# A nanobody interface with the antitoxin HigA

Target, an addiction module antidote protein of the HigA family from Pseudomonadota (possibly a single domain): MVKTHGNEFRPDYAVAPGEVLGEELEVRGMTQQELAKRTGLSPNYIVSVVQAKSSITPETALKFERTLGMPADYWLNLESEYQQALPWDYE

Starting nanobody (VHH): DVQLVESGGGLVQPGGSLRLSCAASGDIGDIYFWGWYRQAPGKQRELVATIFPFLPNYYADSVKGRFTISRDNAKNTVYLQMNSLRPEDTAVYYCNAYASRSRGSGSAYWGQGTLVTVSS

Co-folded model of the target and the binder:
Amino acid sequence: MVKTHGNEFRPDYAVAPGEVLGEELEVRGMTQQELAKRTGLSPNYIVSVVQAKSSITPETALKFERTLGMPADYWLNLESEYQQALPWDYE
Amino acid sequence: DVQLVESGGGLVQPGGSLRLSCAASGDIGDIYFWGWYRQAPGKQRELVATIFPFLPNYYADSVKGRFTISRDNAKNTVYLQMNSLRPEDTAVYYCNAYASRSRGSGSAYWGQGTLVTVSS
Repeated sequence: MVKTHGNEFRPDYAVAPGEVLGEELEVRGMTQQELAKRTGLSPNYIVSVVQAKSSITPETALKFERTLGMPADYWLNLESEYQQALPWDYE
Repeated sequence: DVQLVESGGGLVQPGGSLRLSCAASGDIGDIYFWGWYRQAPGKQRELVATIFPFLPNYYADSVKGRFTISRDNAKNTVYLQMNSLRPEDTAVYYCNAYASRSRGSGSAYWGQGTLVTVSS
């Protein structure tokens, strides 16, 4: 939860797209290896996204849409939201 | 001992409206963002809407212009206002939230679901 302080919104936790991806895989019972196979992305890249070490590109977002049914622009919004939240994690 | 509790589902005629609510109980911590998903019988769960702290709210194309997500942070509650309902909106609706209670990671929480039936 982000806490409000007066008129300022300051989250003390940011959610990387990889956390959402990991939760989606868990709910579906799909492994990261199966996701890599279905998307054509390398398993190492999938691991890096889940661990928040790589960002989601437009190409990756489209592959996630086709495989998981979650729209590409949703994935890109998750990435953008995460990047905007990072400075608050270091304050 | 954290729960998300949904309410507001029911039977409604096409063209009607419903307002779903989802309230967090217990000490959920800091909620970063909320989402609504739905699952129709025999279909895959799909994303409906997300309310972000910084970006504009996100909506699936199938509901854009008809549904509005909002939140009340003082009540740890998210809402989904559903207008101009159609038979294809019939589904169990689930809320979820990403919140921080533990060091180093967020936690995803899911509601139990509330049934929305759109039928004449």

The site combines helices and loops. Target V15, V20, Y74 and L78 offer nonpolar surface, bordered by acidic D12, E19, E23, D73 and E81. The binder meets it with all three CDRs and part of its framework. Numbering is sequential along each chain, not by an antibody scheme.

All structures are models, and every outcome is a prediction from a computed interface score, not a measurement. Each round modifies the incumbent, the best design so far, and is compared with it. Replacements are always in the binder.

## The CDR loops across the site

Round 1, G29->S + Y58->V + S100->P + S102->G, is superior by the score and becomes the incumbent. In CDR2, V58 still touches target P71, D73 and Y74 but gives up the tyrosine's hydrogen bond to D73. In CDR3, P100 keeps target Y13 and adds V15, a plausible partner for its nonpolar ring. Binder positions 29 and 102 make no steady contact before or after. The pose also shifts: binder L47 reaches target M70, the backbone of binder P56 hydrogen-bonds to target N77, and binder F54 leaves target Q84 and A85. No single replacement can be credited.

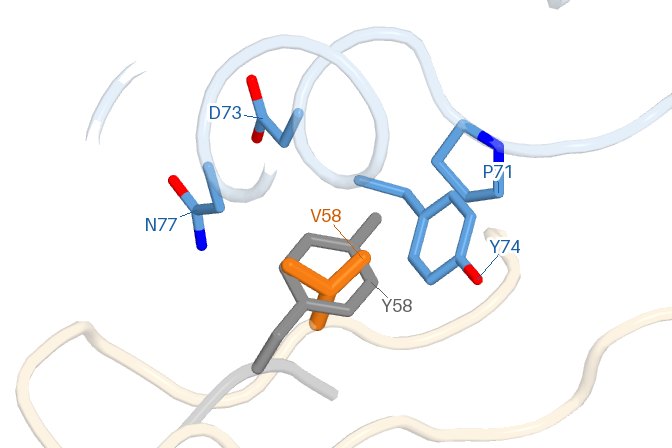
Y58->V beside target P71, D73, Y74 and N77, with the old side chain gray, the new one orange and target residues blue. Here and below, any dashes link polar atoms that lie close in one sampled model; the text counts only contacts that most of the models share.

With Y32->W + F33->G in round 2, the modelled interaction gets much weaker. In CDR1, Y32 lies against target A14, V15 and E81, hydrogen-bonding to the last, while F33 covers V15 and L78. The variant binds in a shifted pose, with W32 at target E24 and M70 and G33 making no steady contact. Binder F52 and F54 lose contacts too. Stripping the ring from a nonpolar patch is a plausible cause, though the bulkier tryptophan may contribute.

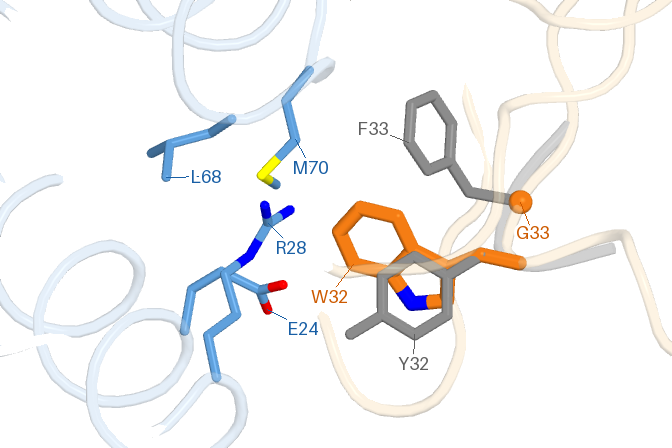
Y32->W + F33->G with target E24, R28, L68 and M70, the old binder laid onto the new pose.

Round 3, F54->Q + P100->N + R101->M + S107->H, leaves the score essentially level, and the incumbent stays. Binder F54 touches target R10 and E81, whereas Q54 only grazes E81. N100 trades the proline's contact with target V15 for hydrogen bonds to the backbone of D12 and Y13. M101 loses the arginine's faint contacts, and binder position 107 remains unengaged. Gains and losses may cancel.

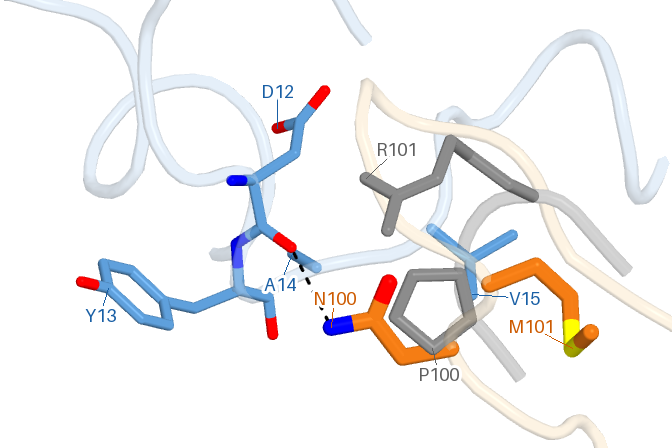
P100->N + R101->M near target D12, Y13, A14 and V15.

## The surface around target V15, Y74 and E81

Round 4 tests T50->I + L55->F, which is far inferior by the score. In CDR2, I50 meets target Y74 as the threonine does, and F55 extends the leucine's contacts with target N77 and E81 to S80 and Q84. Binder Y37 even gains a hydrogen bond to target Y74. The contacts do not explain the drop, but they show that touching more of the target need not help.

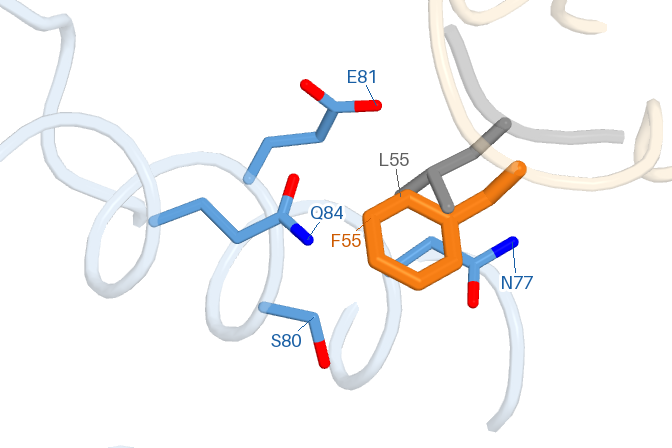
L55->F beside target N77, S80, E81 and Q84.

Y98->L + A99->W, in round 5, makes the modelled interaction much weaker. Y98 of CDR3 spans target V15, V20 and E23, whereas L98 holds none of them steadily. W99, despite its size, only brushes V15, as the alanine does. Binder F33 gains a contact, but Y32, L47 and F54 each lose some. Leucine probably lacks the reach of the aromatic ring, although the tryptophan may also disturb the loop.

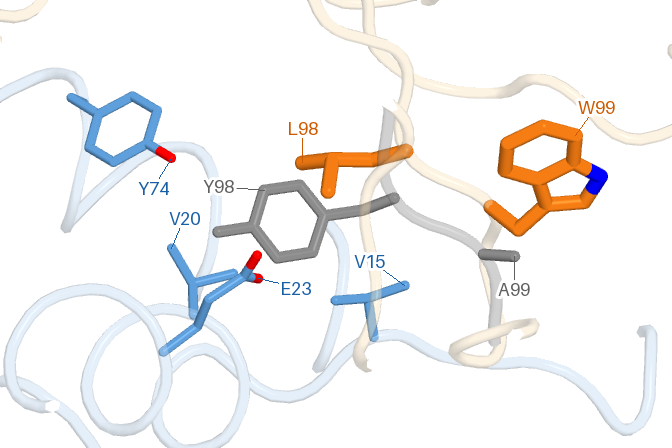
Y98->L + A99->W with target V15, V20, E23 and Y74.

In round 6, Y32->N + P53->H proves far inferior by the score. The replacements remove the tyrosine lying against target A14, V15 and E81, along with the CDR2 proline beside E81. The variant cannot be placed reliably on the target, so there are no new contacts to explain the result.

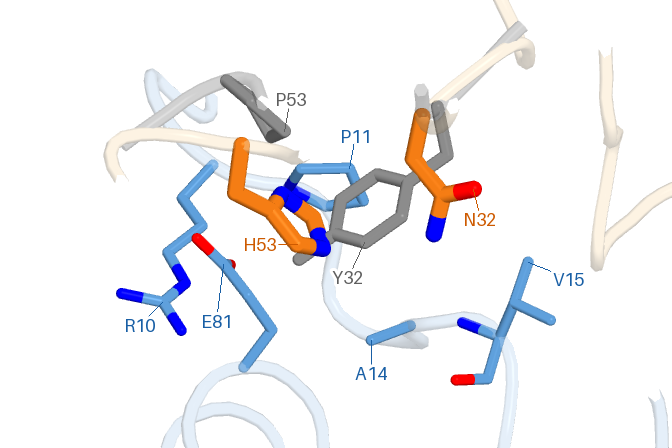
Y32->N + P53->H laid onto the incumbent's pose, with target R10, P11, A14, V15 and E81.

The modelled interaction gets much weaker with F52->Y + V58->P in round 7. Y52 retains the phenylalanine's contacts with target Y74, N77 and L78, adds E81, and hydrogen-bonds to the backbone of Y74. P58 keeps target D73 and Y74 but loses P71. The contacts alone say little about so large a drop. Burying a hydroxyl may be costly, or proline may distort the strand at the end of CDR2.

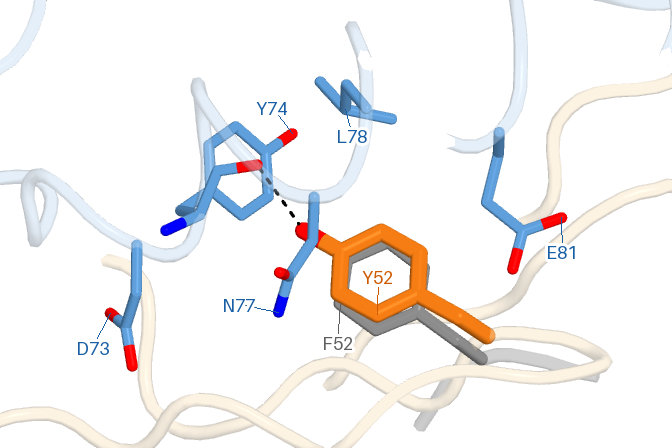
F52->Y among target D73, Y74, N77, L78 and E81.

Round 8, F52->N + S107->G, is far inferior by the score and yields no dependable pose. Binder S107 has no steady contact to lose, which points to position 52. A short polar amide would cover target Y74 and L78 poorly, although glycine could also loosen CDR3.

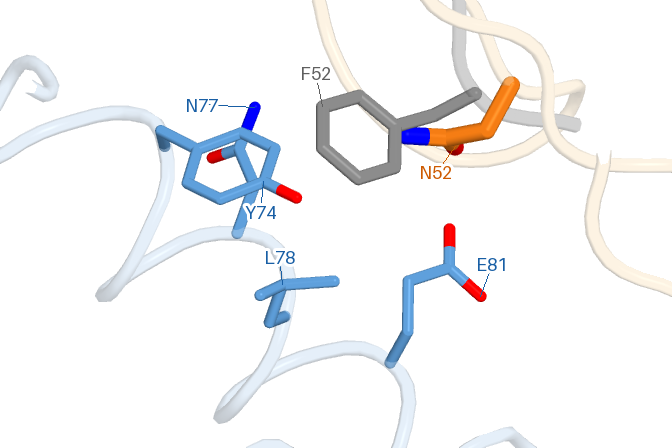
F52->N laid onto the incumbent's pose, with target Y74, N77, L78 and E81.

For T50->Y + V58->N in round 9, the modelled interaction is much weaker, and the binder's placement is uncertain. Both original side chains rest against target Y74, and V58 also meets P71 and D73. Tyrosine may crowd the space that threonine fills. With round 4, this hints that binder position 50 has little spare room, though neither round isolates it.

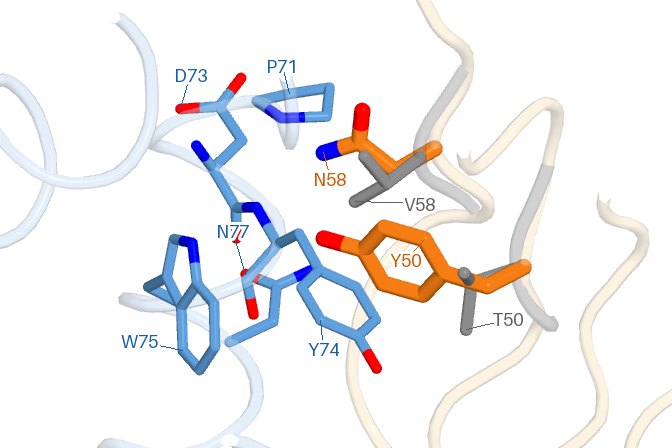
T50->Y + V58->N laid onto the incumbent's pose, with target P71, D73, Y74, W75 and N77.

## The binder's aromatic side chains and their neighbours

Round 10, F33->L + F52->M + R101->S + G102->D, is inferior by the score. L33 keeps target L78 but loses V15, and M52 keeps N77 and L78 but loses Y74. In CDR3, S101 only skims target D12, and D102 has no steady partner. Binder F54 and P56 also lose their backbone hydrogen bonds. Aliphatic side chains appear to cover this patch less fully than rings, and the added negative charge may suit an acidic site poorly.

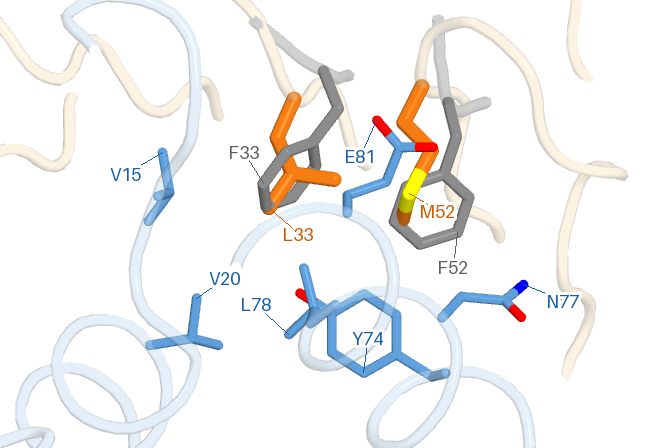
F33->L + F52->M with target V15, V20, Y74, N77, L78 and E81.

Y32->K + F52->G + P56->N + Y59->N, in round 11, gives a much weaker modelled interaction. No reliable pose emerges. Glycine removes the ring over target Y74, N77 and L78, a loss consistent with round 8. The variant also alters binder Y32 beside target V15, binder P56 at target N77 and binder Y59 at the fringe of target P71, so the cause cannot be assigned.

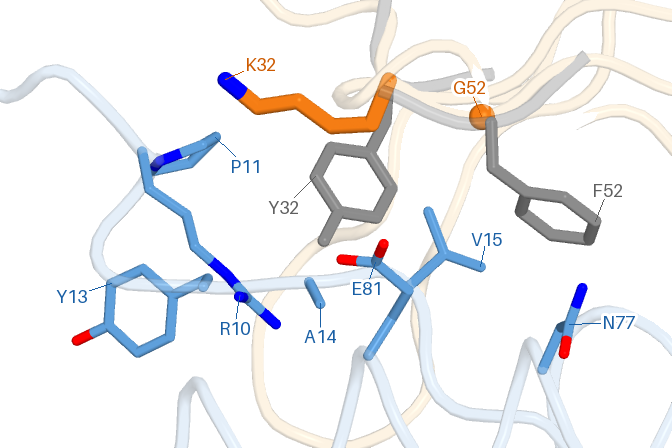
Y32->K + F52->G laid onto the incumbent's pose, with target R10, P11, Y13, A14, V15, N77 and E81.

In round 12, L55->G + Y98->I is inferior by the score. G55 exchanges the leucine's packing against target N77 and E81 for a backbone hydrogen bond to E81. I98 reaches target V15 but not V20 or E23. In the framework, binder L47 leaves target M70, and binder W110 loses its hydrogen bond to target E23. As in round 5, an aliphatic residue at 98 seems too short for the span.

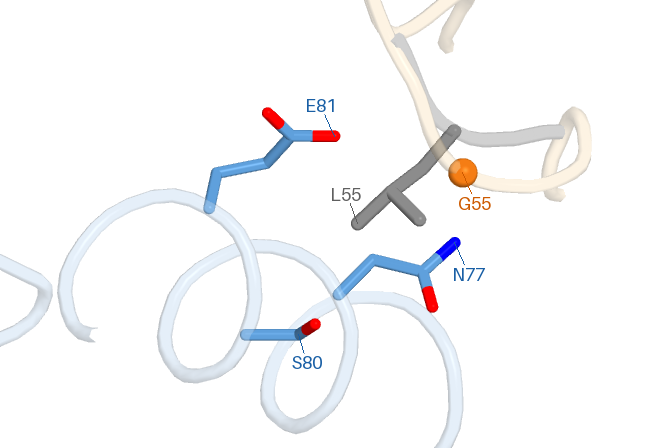
L55->G beside target N77, S80 and E81.

## The loops facing target E19, E23 and E81

With D30->S + Y32->S in round 13, the modelled interaction gets stronger, and the variant becomes the incumbent. Neither residue at binder position 30 has a steady contact. S32 only grazes target Y13, A14, V15 and E81, without the tyrosine's hydrogen bond, and binder F54 loses its hold on E81. The contacts do not explain the gain. Removing a negative charge may help, since binder D30 lies near target D12 in the starting model. The ring at 32 is evidently dispensable here, so its loss alone is unlikely to explain rounds 6 and 11.

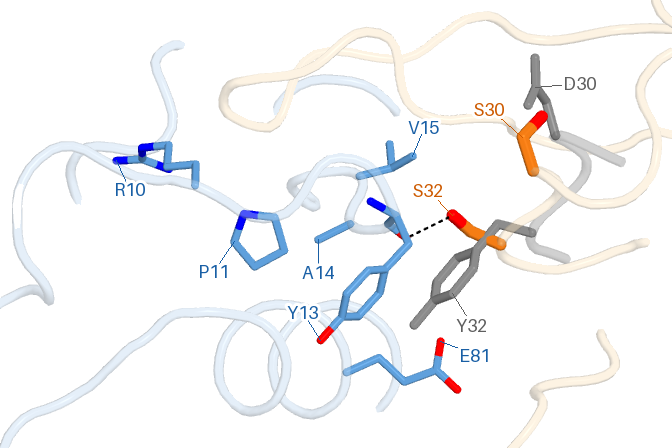
D30->S + Y32->S with target R10, P11, Y13, A14, V15 and E81.

Round 14, P53->H alone, makes no appreciable difference to the score and is not retained. The proline's packing against target E81 gives way to a backbone hydrogen bond with the same residue. Histidine is thus tolerated in this background, which suggests that round 6 reflects N32 or the combination.

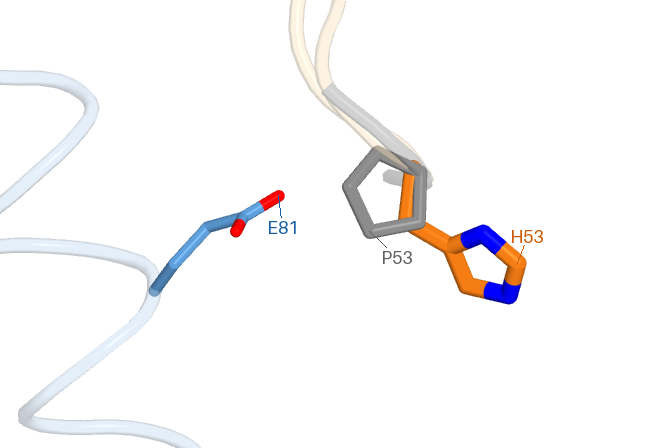
P53->H beside target E81.

Round 15, G106->S, is superior by the score and is carried forward. This CDR3 glycine lightly touches target V15 and E19, while the serine lightly touches E23. The gain belongs to this replacement alone, but such faint contacts do not account for it. Serine may restrict the loop's flexibility and help position its neighbours.

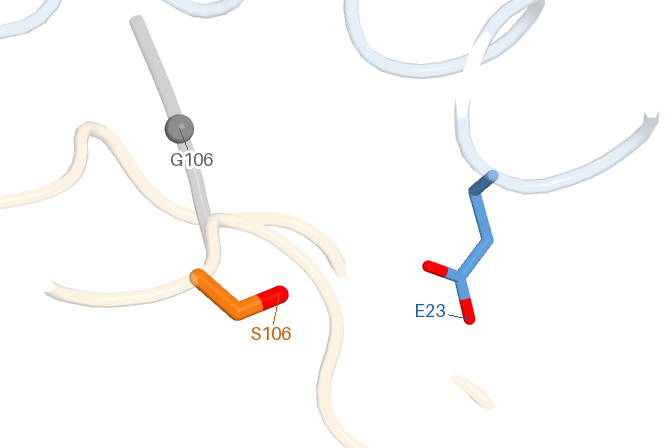
G106->S near target E23, the old binder laid onto the new pose.

In round 16, F54->Y + Y98->L + S107->T + A108->V makes the modelled interaction much weaker. L98 keeps only a faint touch on target V15 and V20 and loses E23. The incumbent engages target E19 through a hydrogen bond from binder S107 and a salt bridge from binder R101, and both disappear. Y54 still grazes target E81, V108 still meets E23, and binder S106 gains V15. Reduced packing at 98 and the release of E19 probably both contribute.

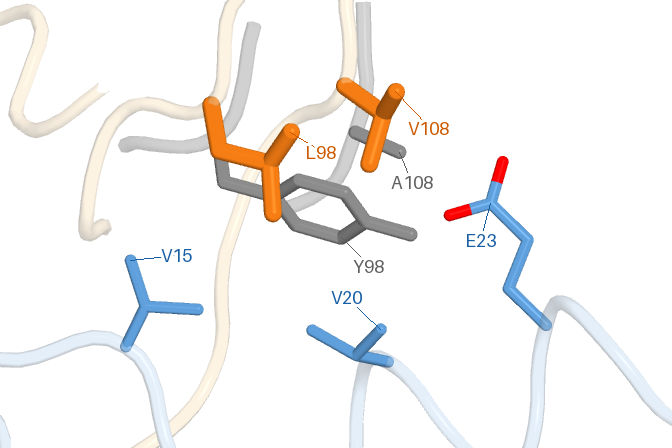
Y98->L + A108->V with target V15, V20 and E23.

## The whole interface

The best design is that of round 15, far superior to the start by the score and with a confidently predicted interface. It carries G29->S + D30->S + Y32->S + Y58->V + S100->P + S102->G + G106->S.

Final sequence: DVQLVESGGGLVQPGGSLRLSCAASGDISSISFWGWYRQAPGKQRELVATIFPFLPNVYADSVKGRFTISRDNAKNTVYLQMNSLRPEDTAVYYCNAYAPRGRGSSSAYWGQGTLVTVSS

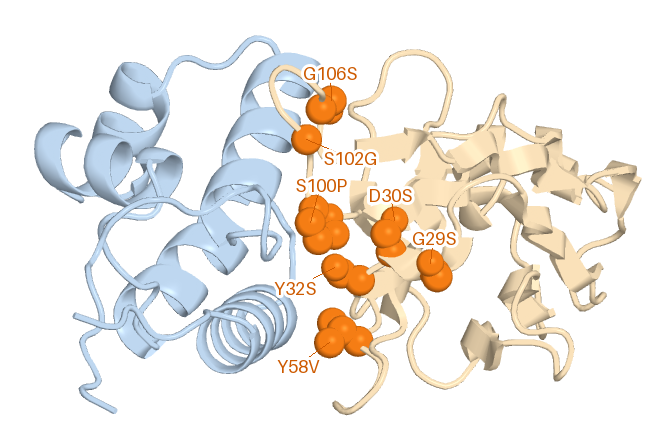
The final complex, target pale blue and binder pale orange, with side chains that differ from the start as orange spheres.

## What the target wants from a binder

The predictions favor an aromatic core: binder F33 over target V15 and L78, F52 against Y74, N77 and L78, and Y98 across V15, V20 and E23. Every variant that replaces one of these is inferior, although each carries other replacements too.

Around that core, the models favor compact T50 and V58 at target Y74, L55 and P56 at target N77, and P100 against target Y13, A14 and V15. The acidic edge suits positive charge and hydrogen-bond donors, with binder R101 and S107 at target E19 and binder W110 at target E23. The framework also contributes Y37 and L47 at target Y74. Serine is favored at binder position 106 and, as a pair, at 30 and 32, while 53 and 54 appear more tolerant.

The predictions argue against replacing the core rings and, more tentatively, against extra bulk at binder positions 50 and 55 or acidic residues facing the site. Added contacts alone are no sign of stronger predicted binding.